Student: What is the target, and where does the binder sit?

Tutor: It is a carrier domain-containing protein from Cytophagales. The site combines a largely hydrophobic helical surface with loops bearing acidic side chains.

Student: The target sequence is: MITHKTNSLRQNIAQLIQQQKGIRTSRILTQSFEQLGFDLVDLIDIILAVEHKFEVTIPDEVPLNSVDDFVSFIKGEGAAAPLAVH

The starting nanobody, numbered sequentially rather than by an antibody scheme, is: EVQLVESGGGLVQPGGSLRLSCAASGYTLSDMQGGWYRQAPGKGREFVAAIKDEDGPQYADSVKGRFTISRDNSKNTVYLQMNSLRAEDTAVYYCAAVLNRFRLLYYWGQGTQVTVSS

The two are predicted to dock like this:
Amino acid sequence: MITHKTNSLRQNIAQLIQQQKGIRTSRILTQSFEQLGFDLVDLIDIILAVEHKFEVTIPDEVPLNSVDDFVSFIKGEGAAAPLAVH
Amino acid sequence: EVQLVESGGGLVQPGGSLRLSCAASGYTLSDMQGGWYRQAPGKGREFVAAIKDEDGPQYADSVKGRFTISRDNSKNTVYLQMNSLRAEDTAVYYCAAVLNRFRLLYYWGQGTQVTVSS
Repeated sequence: MITHKTNSLRQNIAQLIQQQKGIRTSRILTQSFEQLGFDLVDLIDIILAVEHKFEVTIPDEVPLNSVDDFVSFIKGEGAAAPLAVH
Repeated sequence: EVQLVESGGGLVQPGGSLRLSCAASGYTLSDMQGGWYRQAPGKGREFVAAIKDEDGPQYADSVKGRFTISRDNSKNTVYLQMNSLRAEDTAVYYCAAVLNRFRLLYYWGQGTQVTVSS
């Protein structure tokens, strides 16, 4: 029953973070990483895990304050228009 | 724009020492949490050490007692003192930083090679 819609992606990322940090997905889906108390090591761990699982590279300066920011990045990567071509 | 530049890598014999530096520009390290990660050939990046605001430093178990992370805010630089180096410490060492936890922007340096070989 898993789909590739935004909600399905959001749940997959939340489950990945739960596996990395041991926090319930209900908290991950409703709270920011600041509210969850993440520090540098926590954030880098989940960035590397997301990059590995979804085979993406998240560039520097992408703001990552919640699961939704990961969702936005991954969806934007797949749907990016050819902006400022130039 | 924030840039992190690592230096201090090189070739060293087992038991030797190296000091890595990570100089930041475009932002003040005192407002960032900084750390070191490393990547050996064929492996993913792994945590080495982190320096946090008022908490003490954190180390991976494999480097505790041998490596020391420190910060010099007047030079906007994070250091990793590596002592008692072993062959398994061979890797590219990357400086990492997270700017302001409410905005959680992260940065990597370009990496500096550390090779421990007889």

How certain are the answers?

Tutor: All structures and binding effects here are computed, not measured, and may be mistaken.

Student: What is the binding outcome of Gly35Asp/Tyr106Trp in the nanobody?

Tutor: A predicted reduction. Originally, Gly35 in CDR1 grazes target Leu40, while Tyr106 in CDR3 rests against target Ile44, Ile47, Ile58 and Leu64 and hydrogen-bonds to the target backbone. The variant has no reliable pose, so charge beside a leucine and added bulk are only suspects. The start remains the working design.

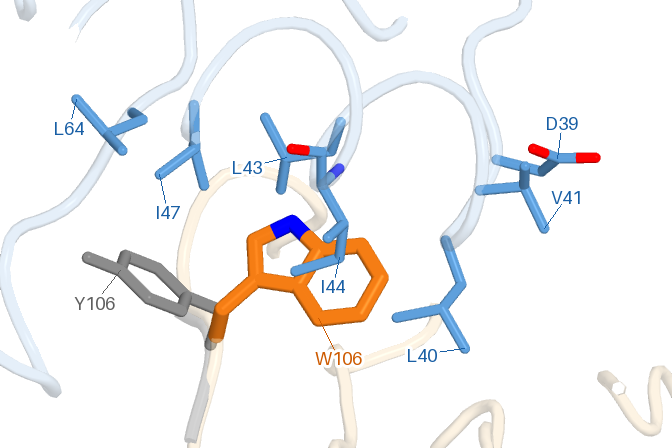
Tyr106Trp overlaid on the earlier pose near target Ile44, Ile47 and Leu64, with the old side chain gray, the new orange and target residues blue. The close-ups each come from a single predicted structure, whose polar contacts are dashed; a bond that most other predictions lack is treated as absent in the text.

Student: Is the interaction likely to be reinforced by Gly35Asp/Phe102Ile?

Tutor: No, it is predicted to be undermined, again without a trustworthy pose. Phe102 in CDR3 originally only brushes target Glu34. Both rejected variants share Asp35, which suggests that a carboxylate is unwelcome near target Leu40, though neither isolates it.

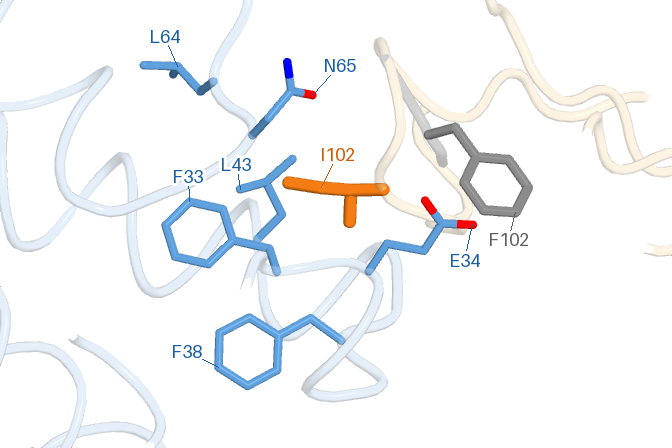
Phe102Ile with target Phe33, Glu34 and Phe38.

Student: Could Arg103Gln/Tyr106Val boost binding?

Tutor: Yes, a boost is predicted, and this becomes the working design. In CDR3, Arg103 hardly reaches target Pro63 and Asn65, whereas Gln103 settles against them. Val106 gives up tyrosine's hydrogen bonding but nestles among target Leu43, Ile44 and Ile47. Binder Leu104 also gains a backbone hydrogen bond with target Leu64. Smaller side chains may let the loop sit closer, but the credit belongs to the pair.

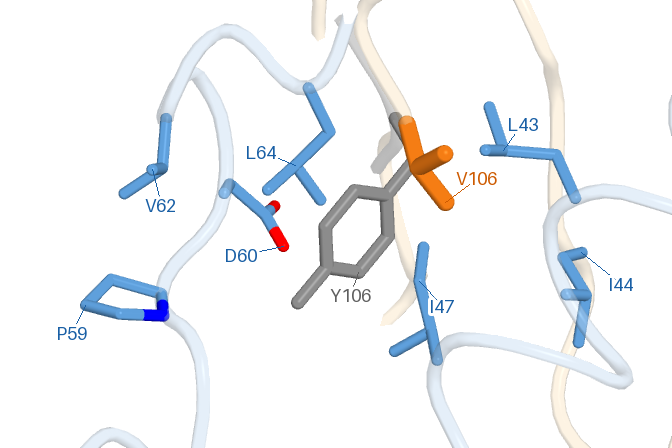
Tyr106Val with target Leu43, Ile44 and Ile47.

Student: How does Leu104Ile alter recognition of the target?

Tutor: Predicted recognition improves, so the swap is carried forward. This CDR3 residue keeps its contact with target Leu43 and its backbone hydrogen bonds to Leu64 and Asn65. It loses target Phe33, and binder Val106 loses target Leu43, so contacts don't explain the gain. Isoleucine branches next to the backbone, which may favor an extended shape suited to those bonds.

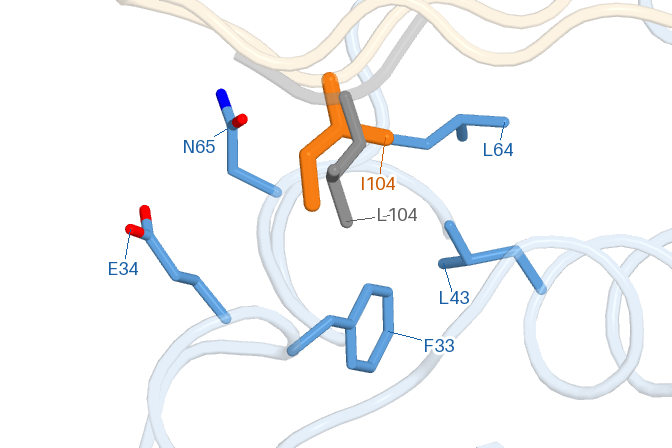
Leu104Ile with target Phe33, Leu43, Leu64 and Asn65.

Student: Does Gln58Phe/Ala97Thr raise, lower or preserve binding?

Tutor: It lowers predicted binding and is dropped. In CDR2, Gln58 skims target Val41, while Phe58 finds no lasting partner. At the base of CDR3, Thr97 stays as marginal to target Leu40 as alanine. The extra bulk buys no contact, but the cause of the loss is unclear.

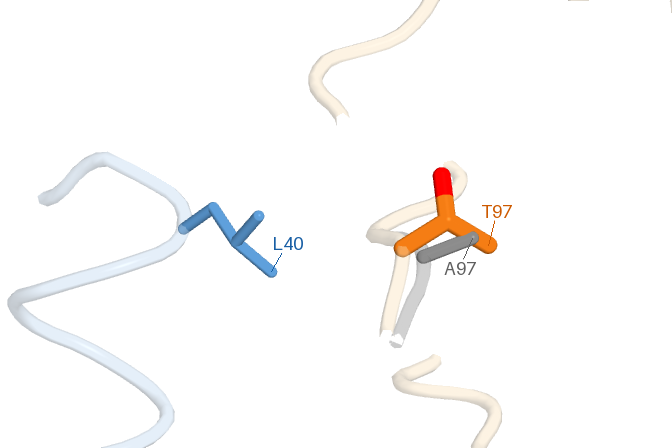
Ala97Thr with target Leu40.

Student: Is Asn100Gln a favorable change?

Tutor: It is about neutral in the prediction, so the working design stands. Asn100 in CDR3 only grazes target Glu34. The longer glutamine hydrogen-bonds to the backbone of target Phe38 and touches Leu43, but binder Gln33 loses contact with target Asp39. These changes may cancel.

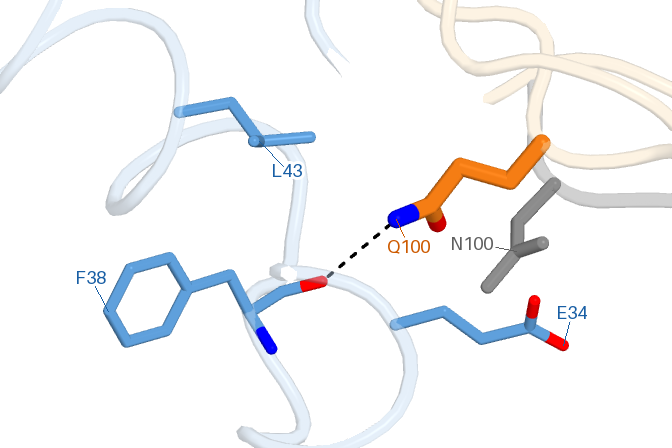
Asn100Gln with target Glu34, Phe38 and Leu43.

Student: What does Asn100Phe/Leu105Tyr do to binding?

Tutor: An improvement is predicted, and both swaps join the working design. Unlike the marginal asparagine, Phe100 lies against target Phe38, Asp39 and Leu43. Further along CDR3, Tyr105 keeps leucine's contacts with target Glu61 and Pro63 and adds Val62. Broad rings plausibly cover these surfaces better, though their contributions can't be separated.

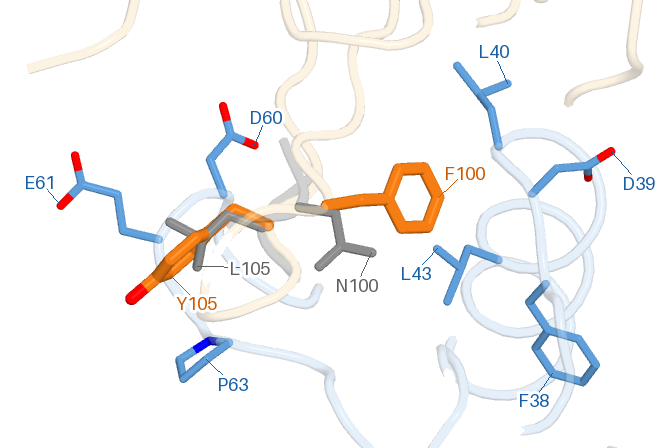
Leu105Tyr and Asn100Phe with target Phe38, Asp39, Leu43, Glu61 and Pro63.

Student: Is Val106Ile/Tyr107Phe likely to strengthen the interaction?

Tutor: No, it is expected to weaken it, and is set aside. Ile106 retains target Ile44 and Ile47 and adds Leu64. At the end of CDR3, Phe107 leans on target Asp60 as tyrosine does. Contacts don't account for the decline; crowding at 106 or losing a hydroxyl near acidic residues might.

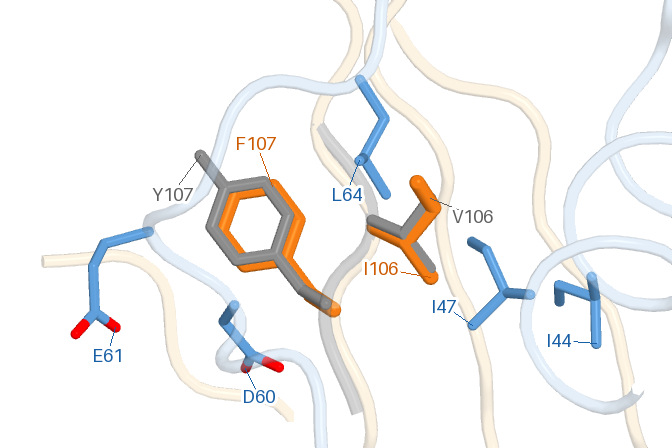
Val106Ile/Tyr107Phe with target Ile44, Ile47, Asp60 and Leu64.

Student: Could Val106Ile/Tyr107Leu boost binding?

Tutor: No, predicted binding falls sharply, so valine and tyrosine stay. Ile106 now adds target Leu43 to Ile44 and Ile47, but Leu107 scarcely reaches target Asp60. This differs from the previous variant only at 107, suggesting that a flat ring serves better there than a branched aliphatic chain.

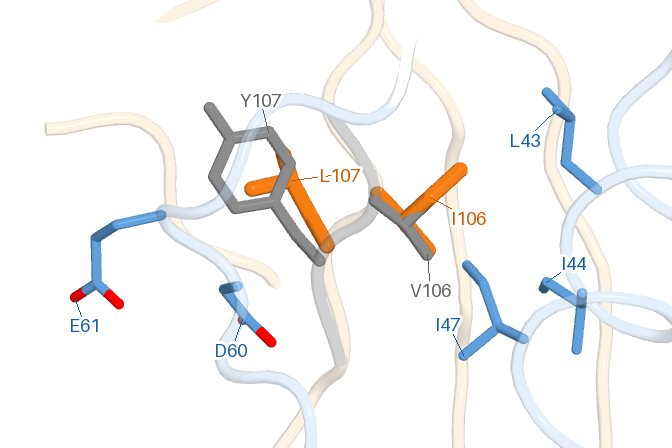
Val106Ile/Tyr107Leu with target Leu43, Ile44, Ile47 and Asp60.

Student: How does Gln103His/Tyr107Arg affect recognition?

Tutor: Predicted recognition worsens, and neither swap is kept. His103 retains target Pro63 and adds a hydrogen bond to Asn65. Arg107 stays against target Asp60 and bonds to its backbone, without a salt bridge. Binder Val98 gains target Leu43, but binder Phe100 loses target Phe38. The new bonds may not repay lost aromatic contact.

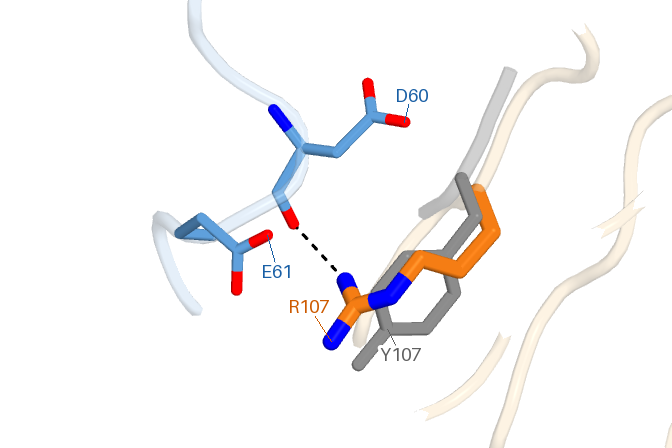
Tyr107Arg with target Asp60 and Glu61.

Student: Does Tyr105Phe/Tyr107Gln raise, lower or preserve binding?

Tutor: It lowers it in the prediction, so both tyrosines stay. Phe105 keeps target Glu61 but lets go of Val62 and Pro63, while Gln107 still touches target Asp60. Binder Phe100 again loses target Phe38. Thinner coverage of the target's loops could explain the decline.

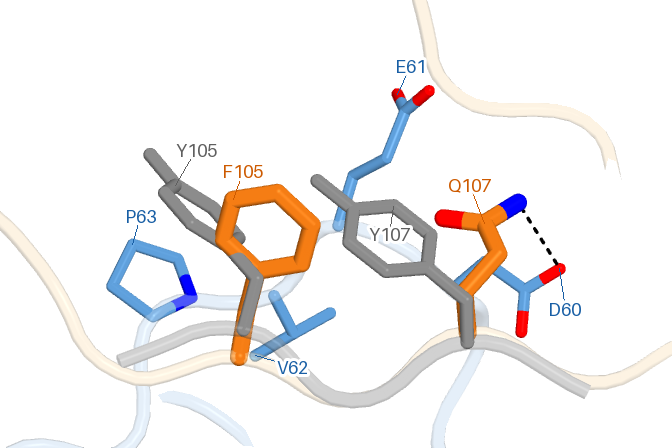
Tyr105Phe/Tyr107Gln with target Asp60, Glu61, Val62 and Pro63.

Student: Is Gly34Arg/Gln103Met favorable?

Tutor: No, it is predicted to be strongly unfavorable and is discarded. Gly34 in CDR1 brushes target Leu40 and Gln103 rests on target Pro63, but neither replacement holds a stable contact. Binder Phe100 also leaves target Phe38. A long, charged arginine may not fit where glycine sits, though methionine could share the blame.

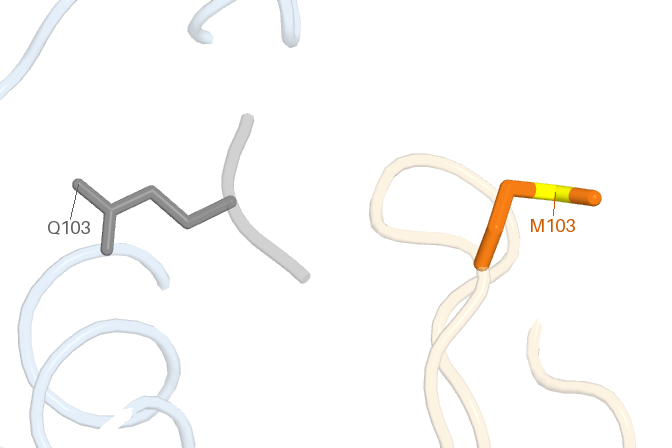
Gln103Met, with the old binder overlaid on the new pose and no target residue near enough to draw.

Student: What is the binding outcome of Ile104Met?

Tutor: A predicted reduction, so isoleucine stays. Methionine keeps target Leu43 and the backbone hydrogen bonds, and regains target Phe33. Binder Val98 and Val106 gain target Leu43, but binder Phe100 loses both it and Phe38. Leucine and methionine each reach target Phe33 and each trail isoleucine, so branching near the backbone seems more valuable than reach.

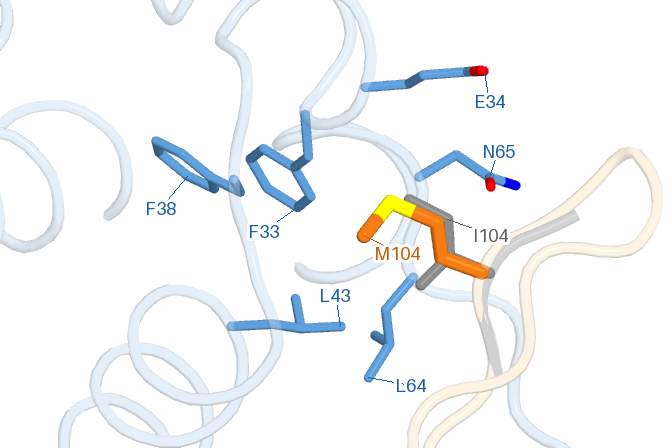
Ile104Met with target Phe33, Phe38, Leu43 and Leu64.

Student: Is the interaction likely to be reinforced by Val98Pro/Tyr107Phe?

Tutor: No, it is predicted to be severely undermined, with no dependable pose, and the working design stands. Beforehand, Val98 in CDR3 touches target Leu40 and Tyr107 touches target Asp60. Proline restricts the backbone and lacks an amide hydrogen, so it may distort the loop, although Phe107 also appears in an earlier setback.

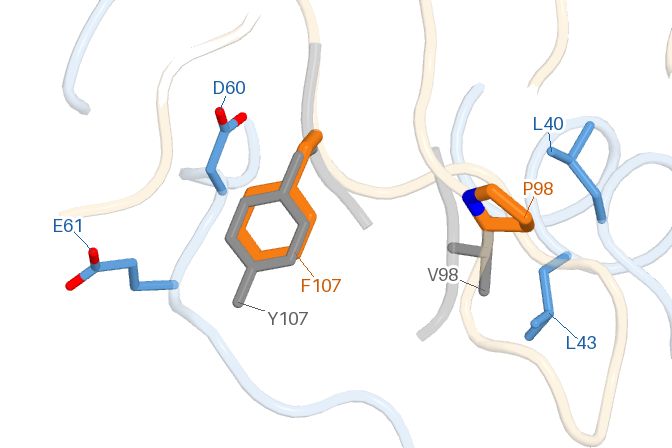
Tyr107Phe and Val98Pro overlaid on the earlier pose near target Leu40, Leu43, Asp60 and Glu61.

Student: Could Val98Lys/Phe100Pro boost binding?

Tutor: No, a steep drop is predicted, without a credible pose, so neither is adopted. The swaps remove valine from target Leu40 and the ring from target Phe38, Asp39 and Leu43. Charge on a hydrophobic surface or a kinked loop could be responsible.

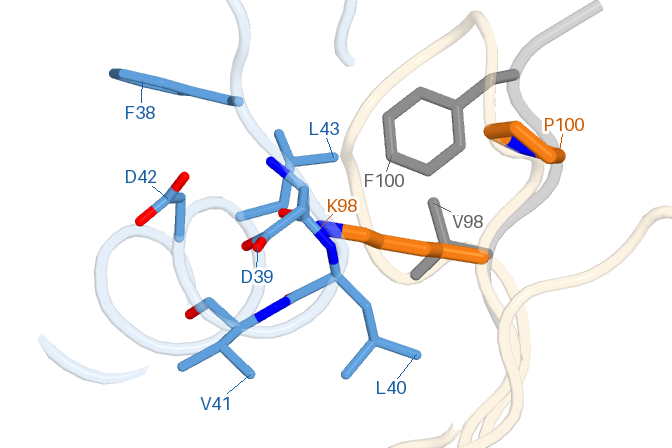
Phe100Pro and Val98Lys overlaid on the earlier pose near target Phe38, Asp39, Leu40 and Leu43.

Student: How does Gly34Ser/Tyr107Trp alter recognition?

Tutor: Predicted recognition improves, and both swaps are kept. Ser34, like glycine, only grazes target Leu40. Trp107 retains target Asp60 and extends to Glu61, forming a hydrogen bond, as its indole NH is suited to do. Binder Gln103 bonds to target Asn65, and binder Ile104 settles against that residue too. Binder Phe100 trades target Leu43 for Leu40, and binder Val106 loses target Ile44. Tryptophan offers the more visible explanation, but serine may contribute.

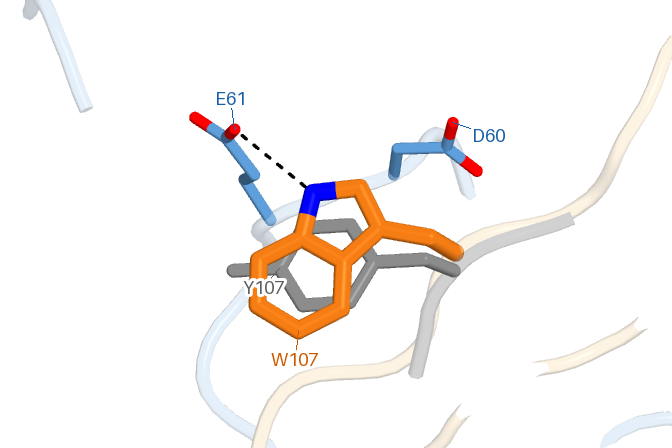
Tyr107Trp with target Asp60 and Glu61.

Student: Which design is best overall?

Tutor: That last one, carrying Gly34Ser/Asn100Phe/Arg103Gln/Leu104Ile/Leu105Tyr/Tyr106Val/Tyr107Trp. It is predicted to bind far better than the start, with a confidently modelled interface.

Its sequence is: EVQLVESGGGLVQPGGSLRLSCAASGYTLSDMQSGWYRQAPGKGREFVAAIKDEDGPQYADSVKGRFTISRDNSKNTVYLQMNSLRAEDTAVYYCAAVLFRFQIYVWWGQGTQVTVSS

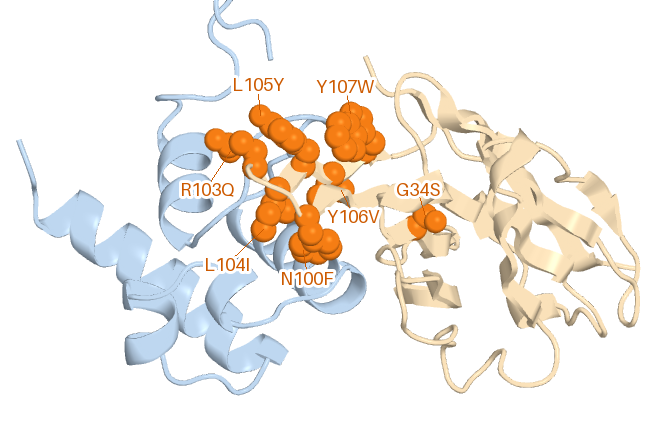
The final complex, with the target pale blue, the binder pale orange and side chains differing from the start as orange spheres.

Student: What does this target want from a binder?

Tutor: The predictions favor hydrophobic cover for its helix. Binder Val98 and Val106 meet target Leu40, Leu43 and Ile47, while framework Tyr37, Phe47 and Trp108 cover target Val41, Ile44 and Leu48. Binder Lys52 forms a salt bridge with target Asp39, and binder Gln33 bonds to the target's Leu40 backbone, though these and the framework positions are never varied.

For the target's loops, they favor backbone pairing from Ile104 and Val106, a polar Gln103 beside target Asn65, and rings: Phe100 against target Phe38, Tyr105 along target Glu61 to Pro63, and Trp107 at target Asp60 and Glu61.

They disfavor leucine or methionine at binder position 104. Less certainly, since those swaps come in pairs, they argue against charge at 34, 35 or 98, proline at 98 or 100, anything larger than valine at 106, and side chains at 107 that lack either a ring or a hydrogen-bond donor.